One nanobody, one lysine-studded helix: a walk through single substitutions

A lysine sits in the middle of this site, on a helix whose exposed face is otherwise largely greasy. It offers a binder two things at once: a positive charge to pair with, and a long carbon chain to lie against. Around it are isoleucines, a threonine and a second lysine on the same helix, with several loops at the edges.

The target is a response regulator receiver domain-containing protein from Flavobacterium, and the sequence used may be one domain of it. Receiver domains are best known as phosphorylation-controlled switches in bacterial signalling.

Target sequence: MKKSVLIIDNDPIYRTISQKIIEKLDLAETIFVEKNGYTAIDFIINVLATKSKLPEIIFLDIEMPVMNGWEFMDEYCKIENTLLTGIEIYIVSSSISQVDKDKAKSYSEIKDFISKPLTIENLKTILG

The binder is a nanobody, a single antibody domain that reaches its target mostly through three loops, CDR1, CDR2 and CDR3.

Starting binder sequence: EVQLVESGGGLVQAGGSLRLSCVASGISLSEGILAWYRQPPGNERDWVATIYEDMTDYADSVKGRFTVSRDNAKNTLYLQMNSLEPEDTATYYCWDQWNDIWGQGTLVTVSS

The two are predicted to dock like this:
Amino acid sequence: MKKSVLIIDNDPIYRTISQKIIEKLDLAETIFVEKNGYTAIDFIINVLATKSKLPEIIFLDIEMPVMNGWEFMDEYCKIENTLLTGIEIYIVSSSISQVDKDKAKSYSEIKDFISKPLTIENLKTILG
Amino acid sequence: EVQLVESGGGLVQAGGSLRLSCVASGISLSEGILAWYRQPPGNERDWVATIYEDMTDYADSVKGRFTVSRDNAKNTLYLQMNSLEPEDTATYYCWDQWNDIWGQGTLVTVSS
Repeated sequence: MKKSVLIIDNDPIYRTISQKIIEKLDLAETIFVEKNGYTAIDFIINVLATKSKLPEIIFLDIEMPVMNGWEFMDEYCKIENTLLTGIEIYIVSSSISQVDKDKAKSYSEIKDFISKPLTIENLKTILG
Repeated sequence: EVQLVESGGGLVQAGGSLRLSCVASGISLSEGILAWYRQPPGNERDWVATIYEDMTDYADSVKGRFTVSRDNAKNTLYLQMNSLEPEDTATYYCWDQWNDIWGQGTLVTVSS
């Protein structure tokens, strides 16, 4: 069964290309997009409050204005709701620093760290 | 046989320009997710630019200086490189992500 996906990235071109690839390959049931951590947190809180469909996979950029990816993770982890325990988060970043990779591993919610750009092979492996 | 062949590399002085070409045979580039990567001497391949349909995206280090484009009639991907700097020295590769096919690369050397 195809999964619902949330893409959190401040680059509108990157979001659009990623979304179109997923759609062309028919890899997702629903694709949600958010432009920074703040709007993404607001989206998740609203989905929980309205009991709407939650994303099952999140692709999370780190370098974003307003609320970066780490600030998003901190706020996300404060949401104490068992419905979130099944969501897999993938960090997608142009940064390859070991500090960021190690920090990602400290969150049980983060499944993997992937270098940008998110490729067709990445998408097939994660969503296929 | 399916292949991608880059050309247009060479020696250029800093501040100069080059246009790279990537000609496809055995496949059509018109609906491809196409990219340019570069490999500086002694380093790993770095992403440079992507084109898909009419959308383009660029690495921060090349934004405003490089332009990726496609000519469907010639089945060719281009990379226009302006305001070249010595750190742009690399072997440049084209990649068809959909079919997972790489070109052989073309060397660009930017002298100071």

Every structure and every binding outcome here is computed; nothing has been measured. Numbering runs sequentially along each chain, so the nanobody positions do not follow a standard antibody scheme.

In the starting model, the central target lysine is K20. Binder Y52 and M55, both in CDR2, lie against it, and binder E53 forms a salt bridge with it. M55 also touches target T16 and I17, while D57 reaches I13 but sits near target D11, another negative charge. From CDR1, I33 meets target I21. From CDR3, W95 touches T119, Q97 contacts T119 and I120 and hydrogen-bonds to the backbone of I120, and W98 covers K24, L25 and I120. Framework residue W47 rests on P117.

Each variant below carries one substitution and is compared with the template, meaning the best design so far.

1. Variant Y52D is predicted to be a compromised binder, so the template stays as it is. In the template, Y52 in CDR2 lays its aromatic ring against target K20. With aspartate there, the model no longer settles on a trustworthy placement, so no new contact can be read. Aspartate could in principle attract a lysine, but it is small and has no ring, and the lost contact surface probably matters more.

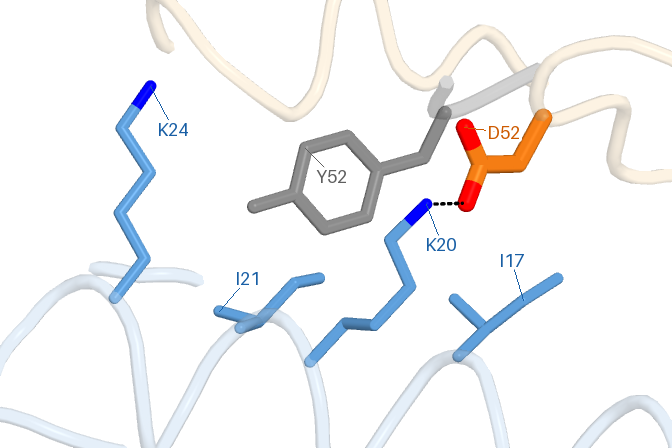
Close-up of Y52D, with the old side chain in gray, the new one in orange and target residues I17, K20, I21 and K24 in blue. Only one of the repeated predictions is pictured each time, with dashes for its possible hydrogen bonds; the discussion ignores those that don't recur across predictions.

2. With D57E, binding is predicted to come out weaker than for the template, which is kept. Binder D57, toward the end of CDR2, touches target I13 but lies close to D11, where two negative charges face each other. Glutamate has the same charge on a longer side chain, and the predicted complex loses its definition. A likely reason is that the substitution does nothing to relieve the repulsion.

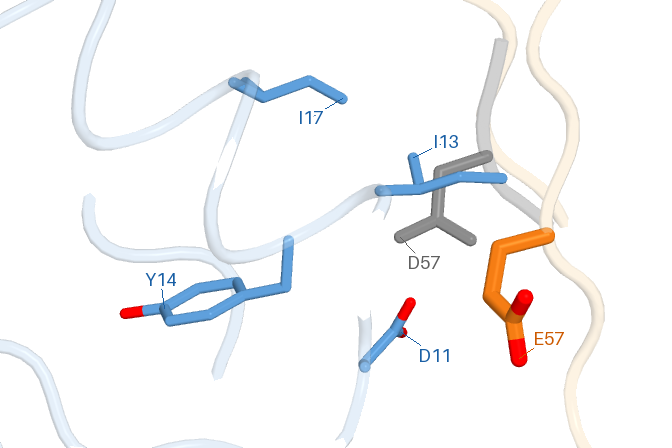
Close-up of D57E with target residues D11, I13, Y14 and I17.

3. What I33V produces, where the target is concerned, is tighter predicted binding, and V33 is carried forward. This CDR1 residue meets target I21 before and after the change, one greasy side chain against another. Valine is slightly smaller than isoleucine but just as nonpolar, so the character of the contact survives. Why the smaller residue should do better is not visible in the contacts.

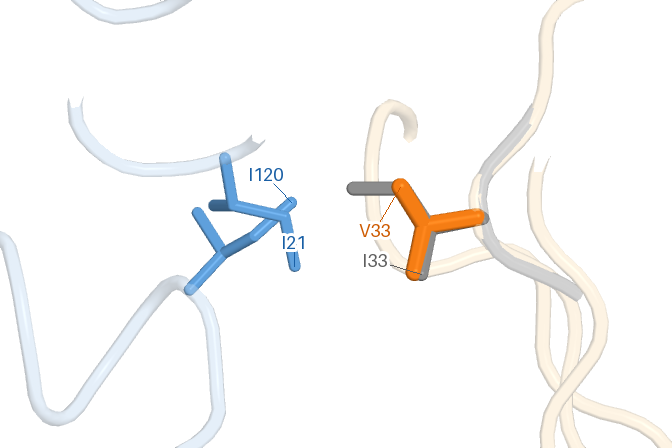
Close-up of I33V with target residues I21 and I120.

4. Let's talk about Y52H, now on the V33 template. It is predicted to hurt binding to the target badly, and it is not kept. Y52 touches both K20 and I21 on the target helix in this template. Histidine still has an aromatic ring, but a smaller and more polar one, and no dependable arrangement of the complex emerges. Its reduced size and greasiness may leave the helix poorly covered.

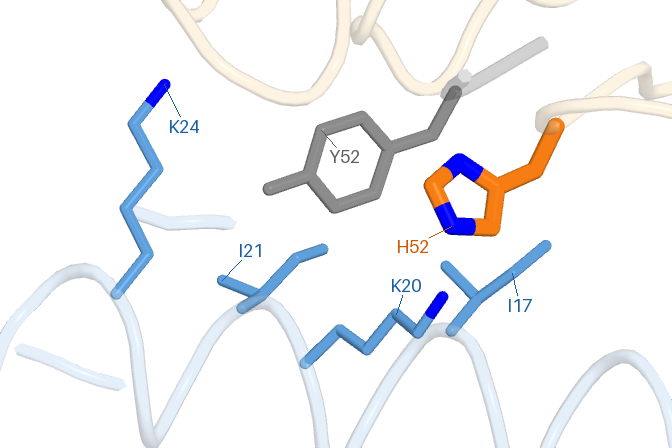
Close-up of Y52H with target residues I17, K20, I21 and K24.

5. In the E53S variant, the binder's predicted hold on the target is much weaker, and E53 remains. This CDR2 glutamate lies along target K20 and forms a salt bridge with it. Serine is short and uncharged, so it cannot make that ionic pair, and the modelled interface is no longer well defined. Losing the charge partner of K20 is the simplest explanation.

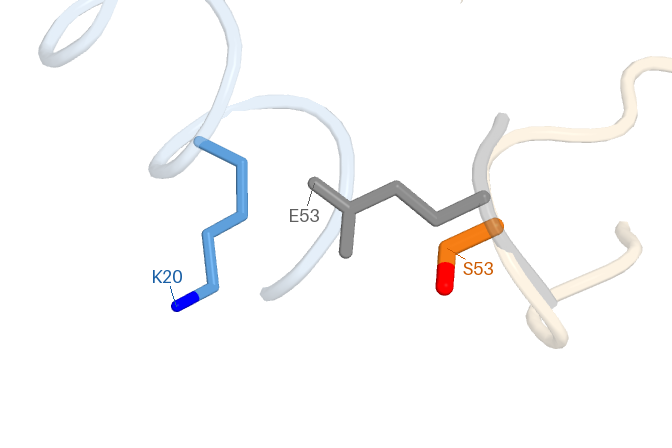
Close-up of E53S with target residue K20.

6. The M55I variant has been compared with the template, and its predicted binding is judged worse, so M55 stays. Methionine 55, in CDR2, touches target T16, I17 and K20. Isoleucine touches the same three residues and is also nonpolar. The list of contacts therefore does not explain the drop. Isoleucine's bulkier, branched shape may simply fit less well than methionine's flexible chain, but that is a guess.

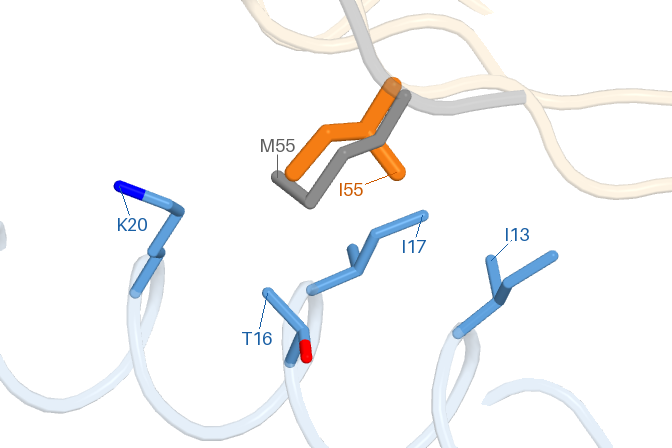
Close-up of M55I with target residues I13, T16, I17 and K20.

7. Variant D57Y is predicted to be an improved binder, and Y57 joins V33 in the template. The aspartate touched I13 while sitting near the like-charged D11 of the target. Tyrosine instead contacts target Y14 and P117. Elsewhere, the backbone of binder E31 gains a hydrogen bond to K24 and V33 reaches I120, while W98 lets go of I120. Replacing a repelled charge with a large aromatic side chain plausibly accounts for the gain.

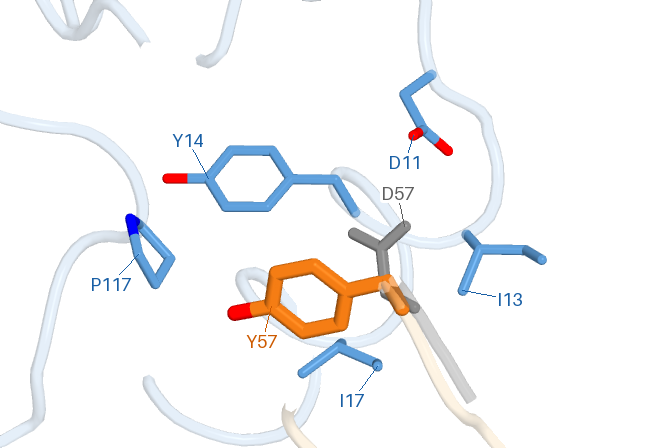
Close-up of D57Y with target residues D11, I13, Y14, I17 and P117.

8. With Y52G, binding is predicted to come out far weaker than for the template, which is unchanged. Y52 by now touches I17, K20 and I21 along the target helix. Glycine has no side chain beyond a hydrogen, so it can replace none of that, and the model finds no reliable placement. Removing the whole side chain probably leaves a gap in the middle of the interface.

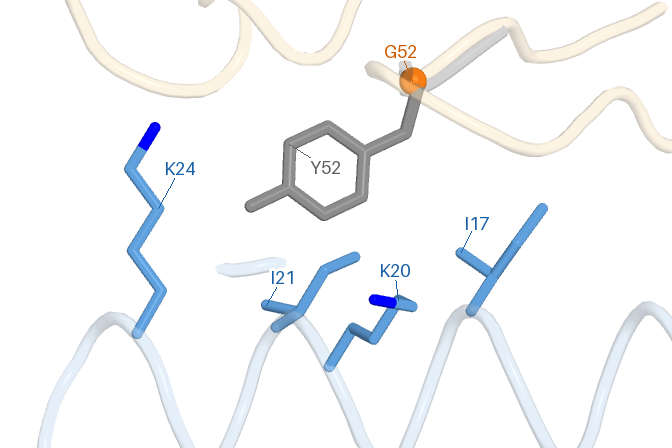
Close-up of Y52G, the variant laid onto the earlier design's pose, with target residues I17, K20, I21 and K24.

9. What W98L produces, where the target is concerned, is much weaker predicted binding, and W98 is retained. This CDR3 tryptophan covers target K24 and L25; leucine keeps only K24. Other contacts shift too: V33 loses I120, Y52 loses I21, and the salt bridge between E53 and K20 disappears, while binder D60 gains a hydrogen bond to S94. Leucine is smaller than tryptophan and brings no charge for K24, which may be why it holds this spot poorly.

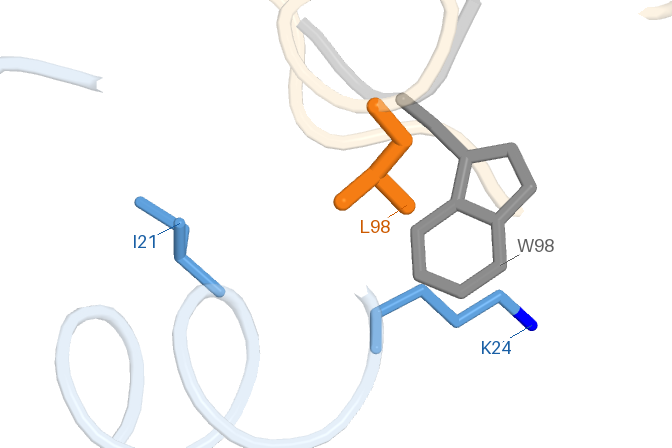
Close-up of W98L, the old binder laid onto the new pose, with target residues I21 and K24.

10. Let's talk about E31R. It is predicted to hurt binding to the target severely, and E31 stays in place. In the template, this CDR1 residue makes a hydrogen bond to target K24 through its backbone, not its side chain. With arginine, the complex loses its well-defined arrangement. Since a change of side chain does not directly remove a backbone bond, the known contacts leave the size of this drop unexplained.

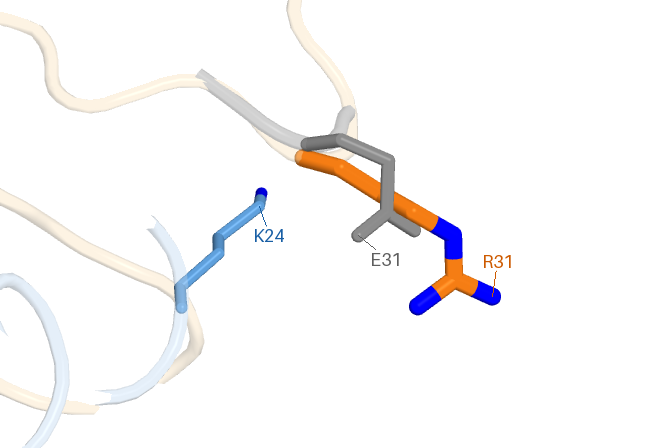
Close-up of E31R, the variant laid onto the earlier design's pose, with target residue K24.

11. In the M55L variant, the binder's predicted hold on the target is stronger, and L55 is carried forward with V33 and Y57. Leucine contacts the same trio as methionine: T16, I17 and K20. Nearby, Y57 gains contact with D11 and a hydrogen bond to K116, but gives up P117. Leucine is nonpolar like both methionine and isoleucine, so greasiness alone cannot explain the ranking; a better fit of its shape is a reasonable inference.

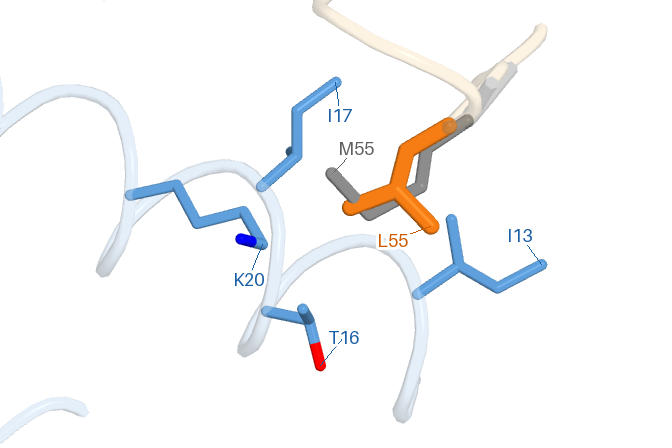
Close-up of M55L with target residues I13, T16, I17 and K20.

12. The W95T variant has been compared with the template, and its predicted binding is judged far worse, so W95 stays. The CDR3 tryptophan rests against target T119. Threonine at this position keeps no lasting contact with the target. W98 does pick up I120, but Y52 loses I17 and K24, and Y57 loses its packing against K116. Threonine is much smaller than tryptophan, and the loss of that broad surface is the likeliest cause.

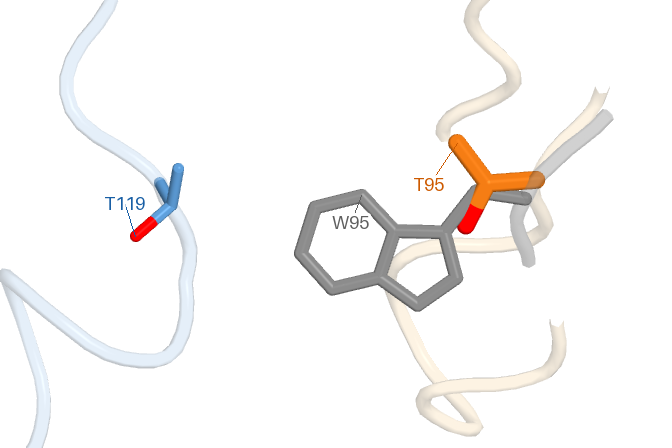
Close-up of W95T with target residue T119.

13. Variant L55S is predicted to be a severely compromised binder, and L55 is kept. The leucine touches T16, I17 and K20 on the target helix. Serine is small and polar, and the model cannot place the resulting complex with any assurance. The nonpolar contact with I17 in particular has no good substitute in serine, which probably contributes to the fall.

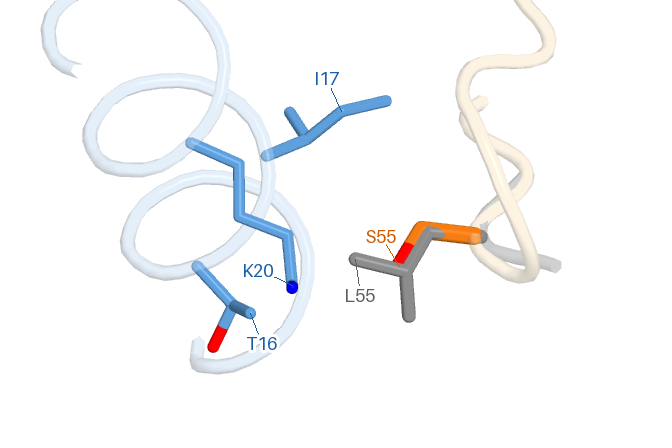
Close-up of L55S, the variant laid onto the earlier design's pose, with target residues T16, I17 and K20.

14. With Y57D, binding is predicted to come out weaker than for the template, so Y57 remains. This restores the starting residue in a background that now has V33 and L55. The tyrosine's contacts with D11, Y14 and K116 go, along with its hydrogen bond to K116. Aspartate returns to I13 and again sits beside the like-charged D11. W98 gains I120 and Y52 loses K24. Renewed repulsion and the loss of the aromatic side chain both fit the result.

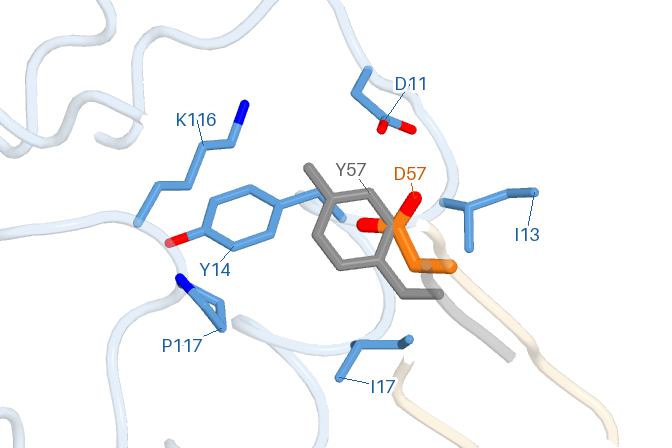
Close-up of Y57D with target residues D11, I13, Y14, I17, K116 and P117.

15. What W98D produces, where the target is concerned, is tighter predicted binding, and D98 enters the template beside V33, L55 and Y57. The tryptophan lay over target K24 and L25. Aspartate gives up that broad surface and forms a salt bridge with K24 instead. V33 also gains contact with K24, and Y57 trades D11 for P117. A negative charge placed by a lysine is the plainest explanation.

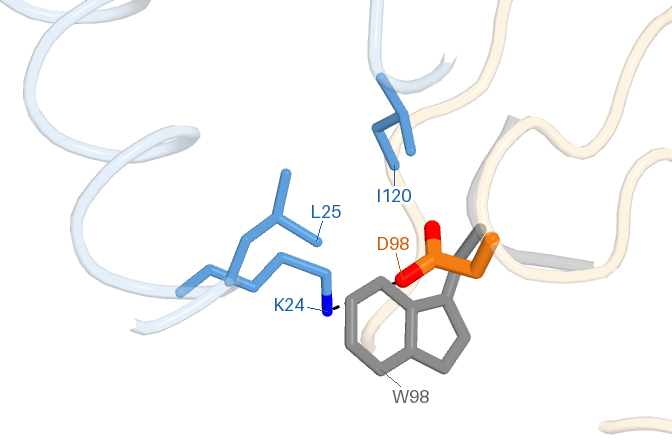
Close-up of W98D with target residues K24, L25 and I120.

16. Let's talk about Y57F. It is predicted to hurt binding to the target strongly, and Y57 is kept. The two side chains differ only by tyrosine's hydroxyl group. Y57 touches Y14, K116 and P117 in the template, yet phenylalanine keeps no steady contact with the target at all. The ring alone therefore seems insufficient here, and the polar hydroxyl may help tyrosine to settle in this spot.

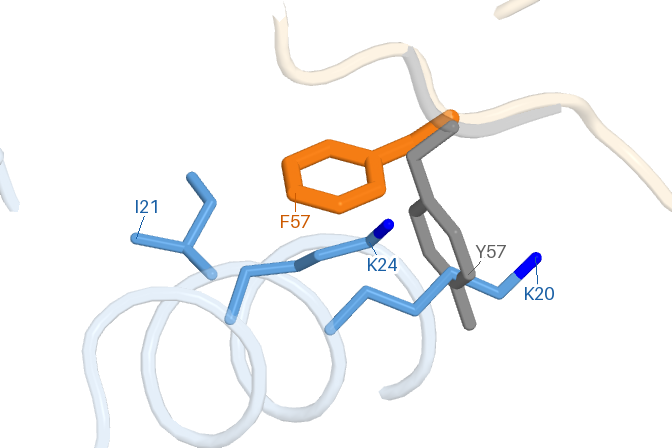
Close-up of Y57F, the old binder laid onto the new pose, with target residues K20, I21 and K24.

17. In the E31R variant, the binder's hold on the target is predicted to be about the same, and the template keeps E31. This is the substitution from variant 10, now made with L55 and D98 also present. The backbone hydrogen bond to target K24 is there with either residue, which suits a position whose side chain makes no listed contact. Why arginine is tolerated in this background and not in the earlier one remains open.

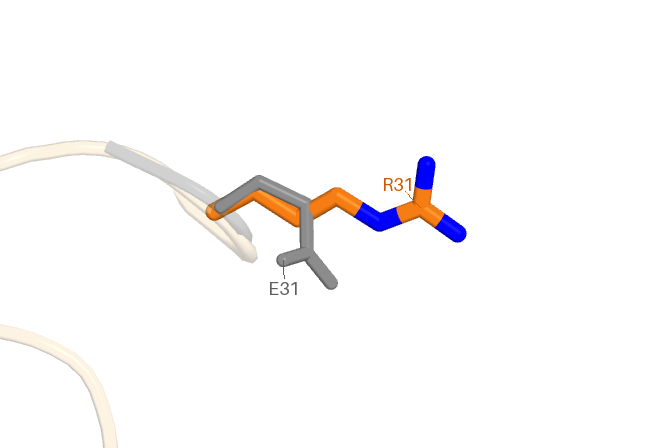
Close-up of E31R, where no target residue is close enough to be drawn.

18. The Q97L variant has been compared with the template, and its predicted binding is judged far worse, so Q97 stays. This CDR3 glutamine touches T119 and I120, and its side chain hydrogen-bonds to the backbone of I120. Leucine is similar in size but nonpolar, so it cannot make that bond, and the modelled complex loses its clear arrangement. The missing hydrogen bond is the probable reason.

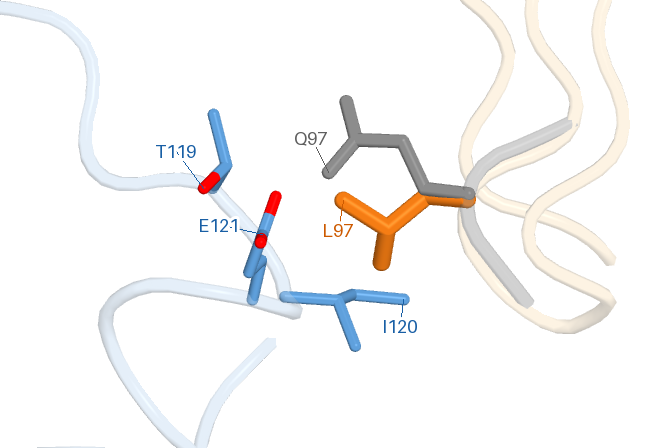
Close-up of Q97L, the variant laid onto the earlier design's pose, with target residues T119, I120 and E121.

19. Variant Y52D is predicted to be a badly compromised binder, and Y52 is retained. The same substitution appears in variant 1, but here the tyrosine has more to lose: it touches I17, K20, I21 and K24. Aspartate again leaves the model without a dependable placement. A small charged residue is a poor stand-in for a large ring that spans both greasy and lysine side chains.

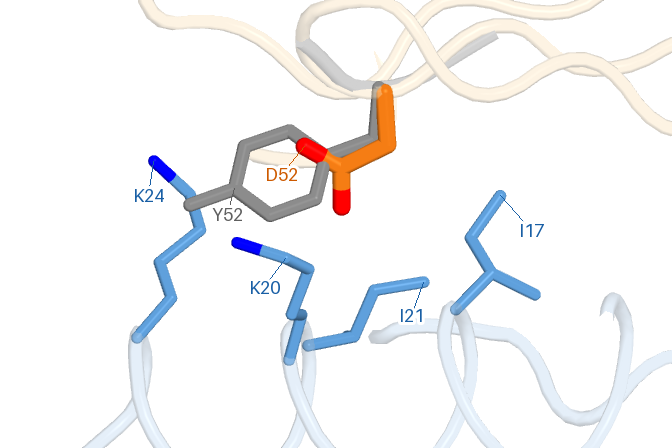
Close-up of Y52D, the variant laid onto the earlier design's pose, with target residues I17, K20, I21 and K24.

The best design overall is therefore the template formed at variant 15. It carries I33V, M55L, D57Y and W98D, and its binding is predicted to be far better than the starting design's. Its interface is modelled with confidence.

Final binder sequence: EVQLVESGGGLVQAGGSLRLSCVASGISLSEGVLAWYRQPPGNERDWVATIYEDLTYYADSVKGRFTVSRDNAKNTLYLQMNSLEPEDTATYYCWDQDNDIWGQGTLVTVSS

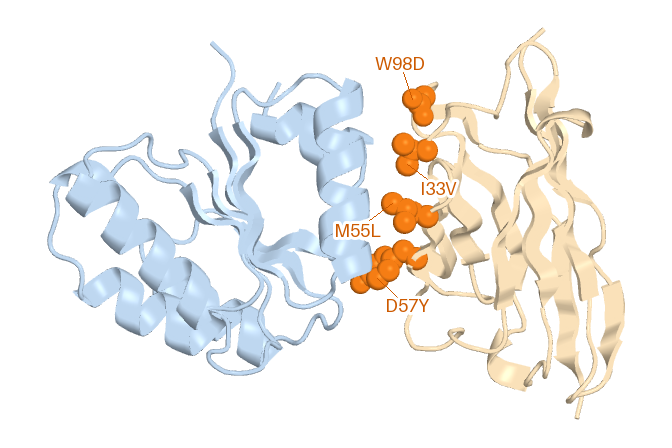
The whole final complex, with the target in pale blue, the binder in pale orange, and the side chains that differ from the start shown as orange spheres.

What does this target want from a binder? The predictions favor a CDR2 that covers the helix around K20 with a mix of ring, charge and grease. Position 52 calls for a large aromatic residue: tyrosine outperforms aspartate, histidine and glycine, so neither a charge nor a small ring is enough. Position 53 favors a negative charge to pair with K20, judging by the one replacement tried, a neutral serine.

Position 55 needs a nonpolar side chain of the right shape. Leucine is favored over methionine, isoleucine does worse than methionine, and polar serine fails badly. Position 57 favors tyrosine, with both its ring and its hydroxyl. The acids tried there, beside target D11, do worse, and so does phenylalanine.

In CDR3, position 95 favors a broad tryptophan against T119 over a small threonine, and position 97 favors a glutamine that can hydrogen-bond to the backbone of I120. At position 98, an acid facing K24 is favored over tryptophan, and leucine is the one to avoid. The acid was tested only after the changes at 33, 55 and 57, so its benefit may depend on them.

In CDR1, position 33 takes a small nonpolar residue, with valine favored over isoleucine for reasons the contacts do not show. Position 31 is the least settled: its backbone bonds to K24, and arginine there is harmful in one background and neutral in another. Framework W47 rests on P117 throughout the story's start and end, but was never varied, so its importance is untested.

The broad pattern is to match the target's lysines with acids, cover its greasy helix with well-shaped nonpolar and aromatic side chains, and keep negative charge away from D11.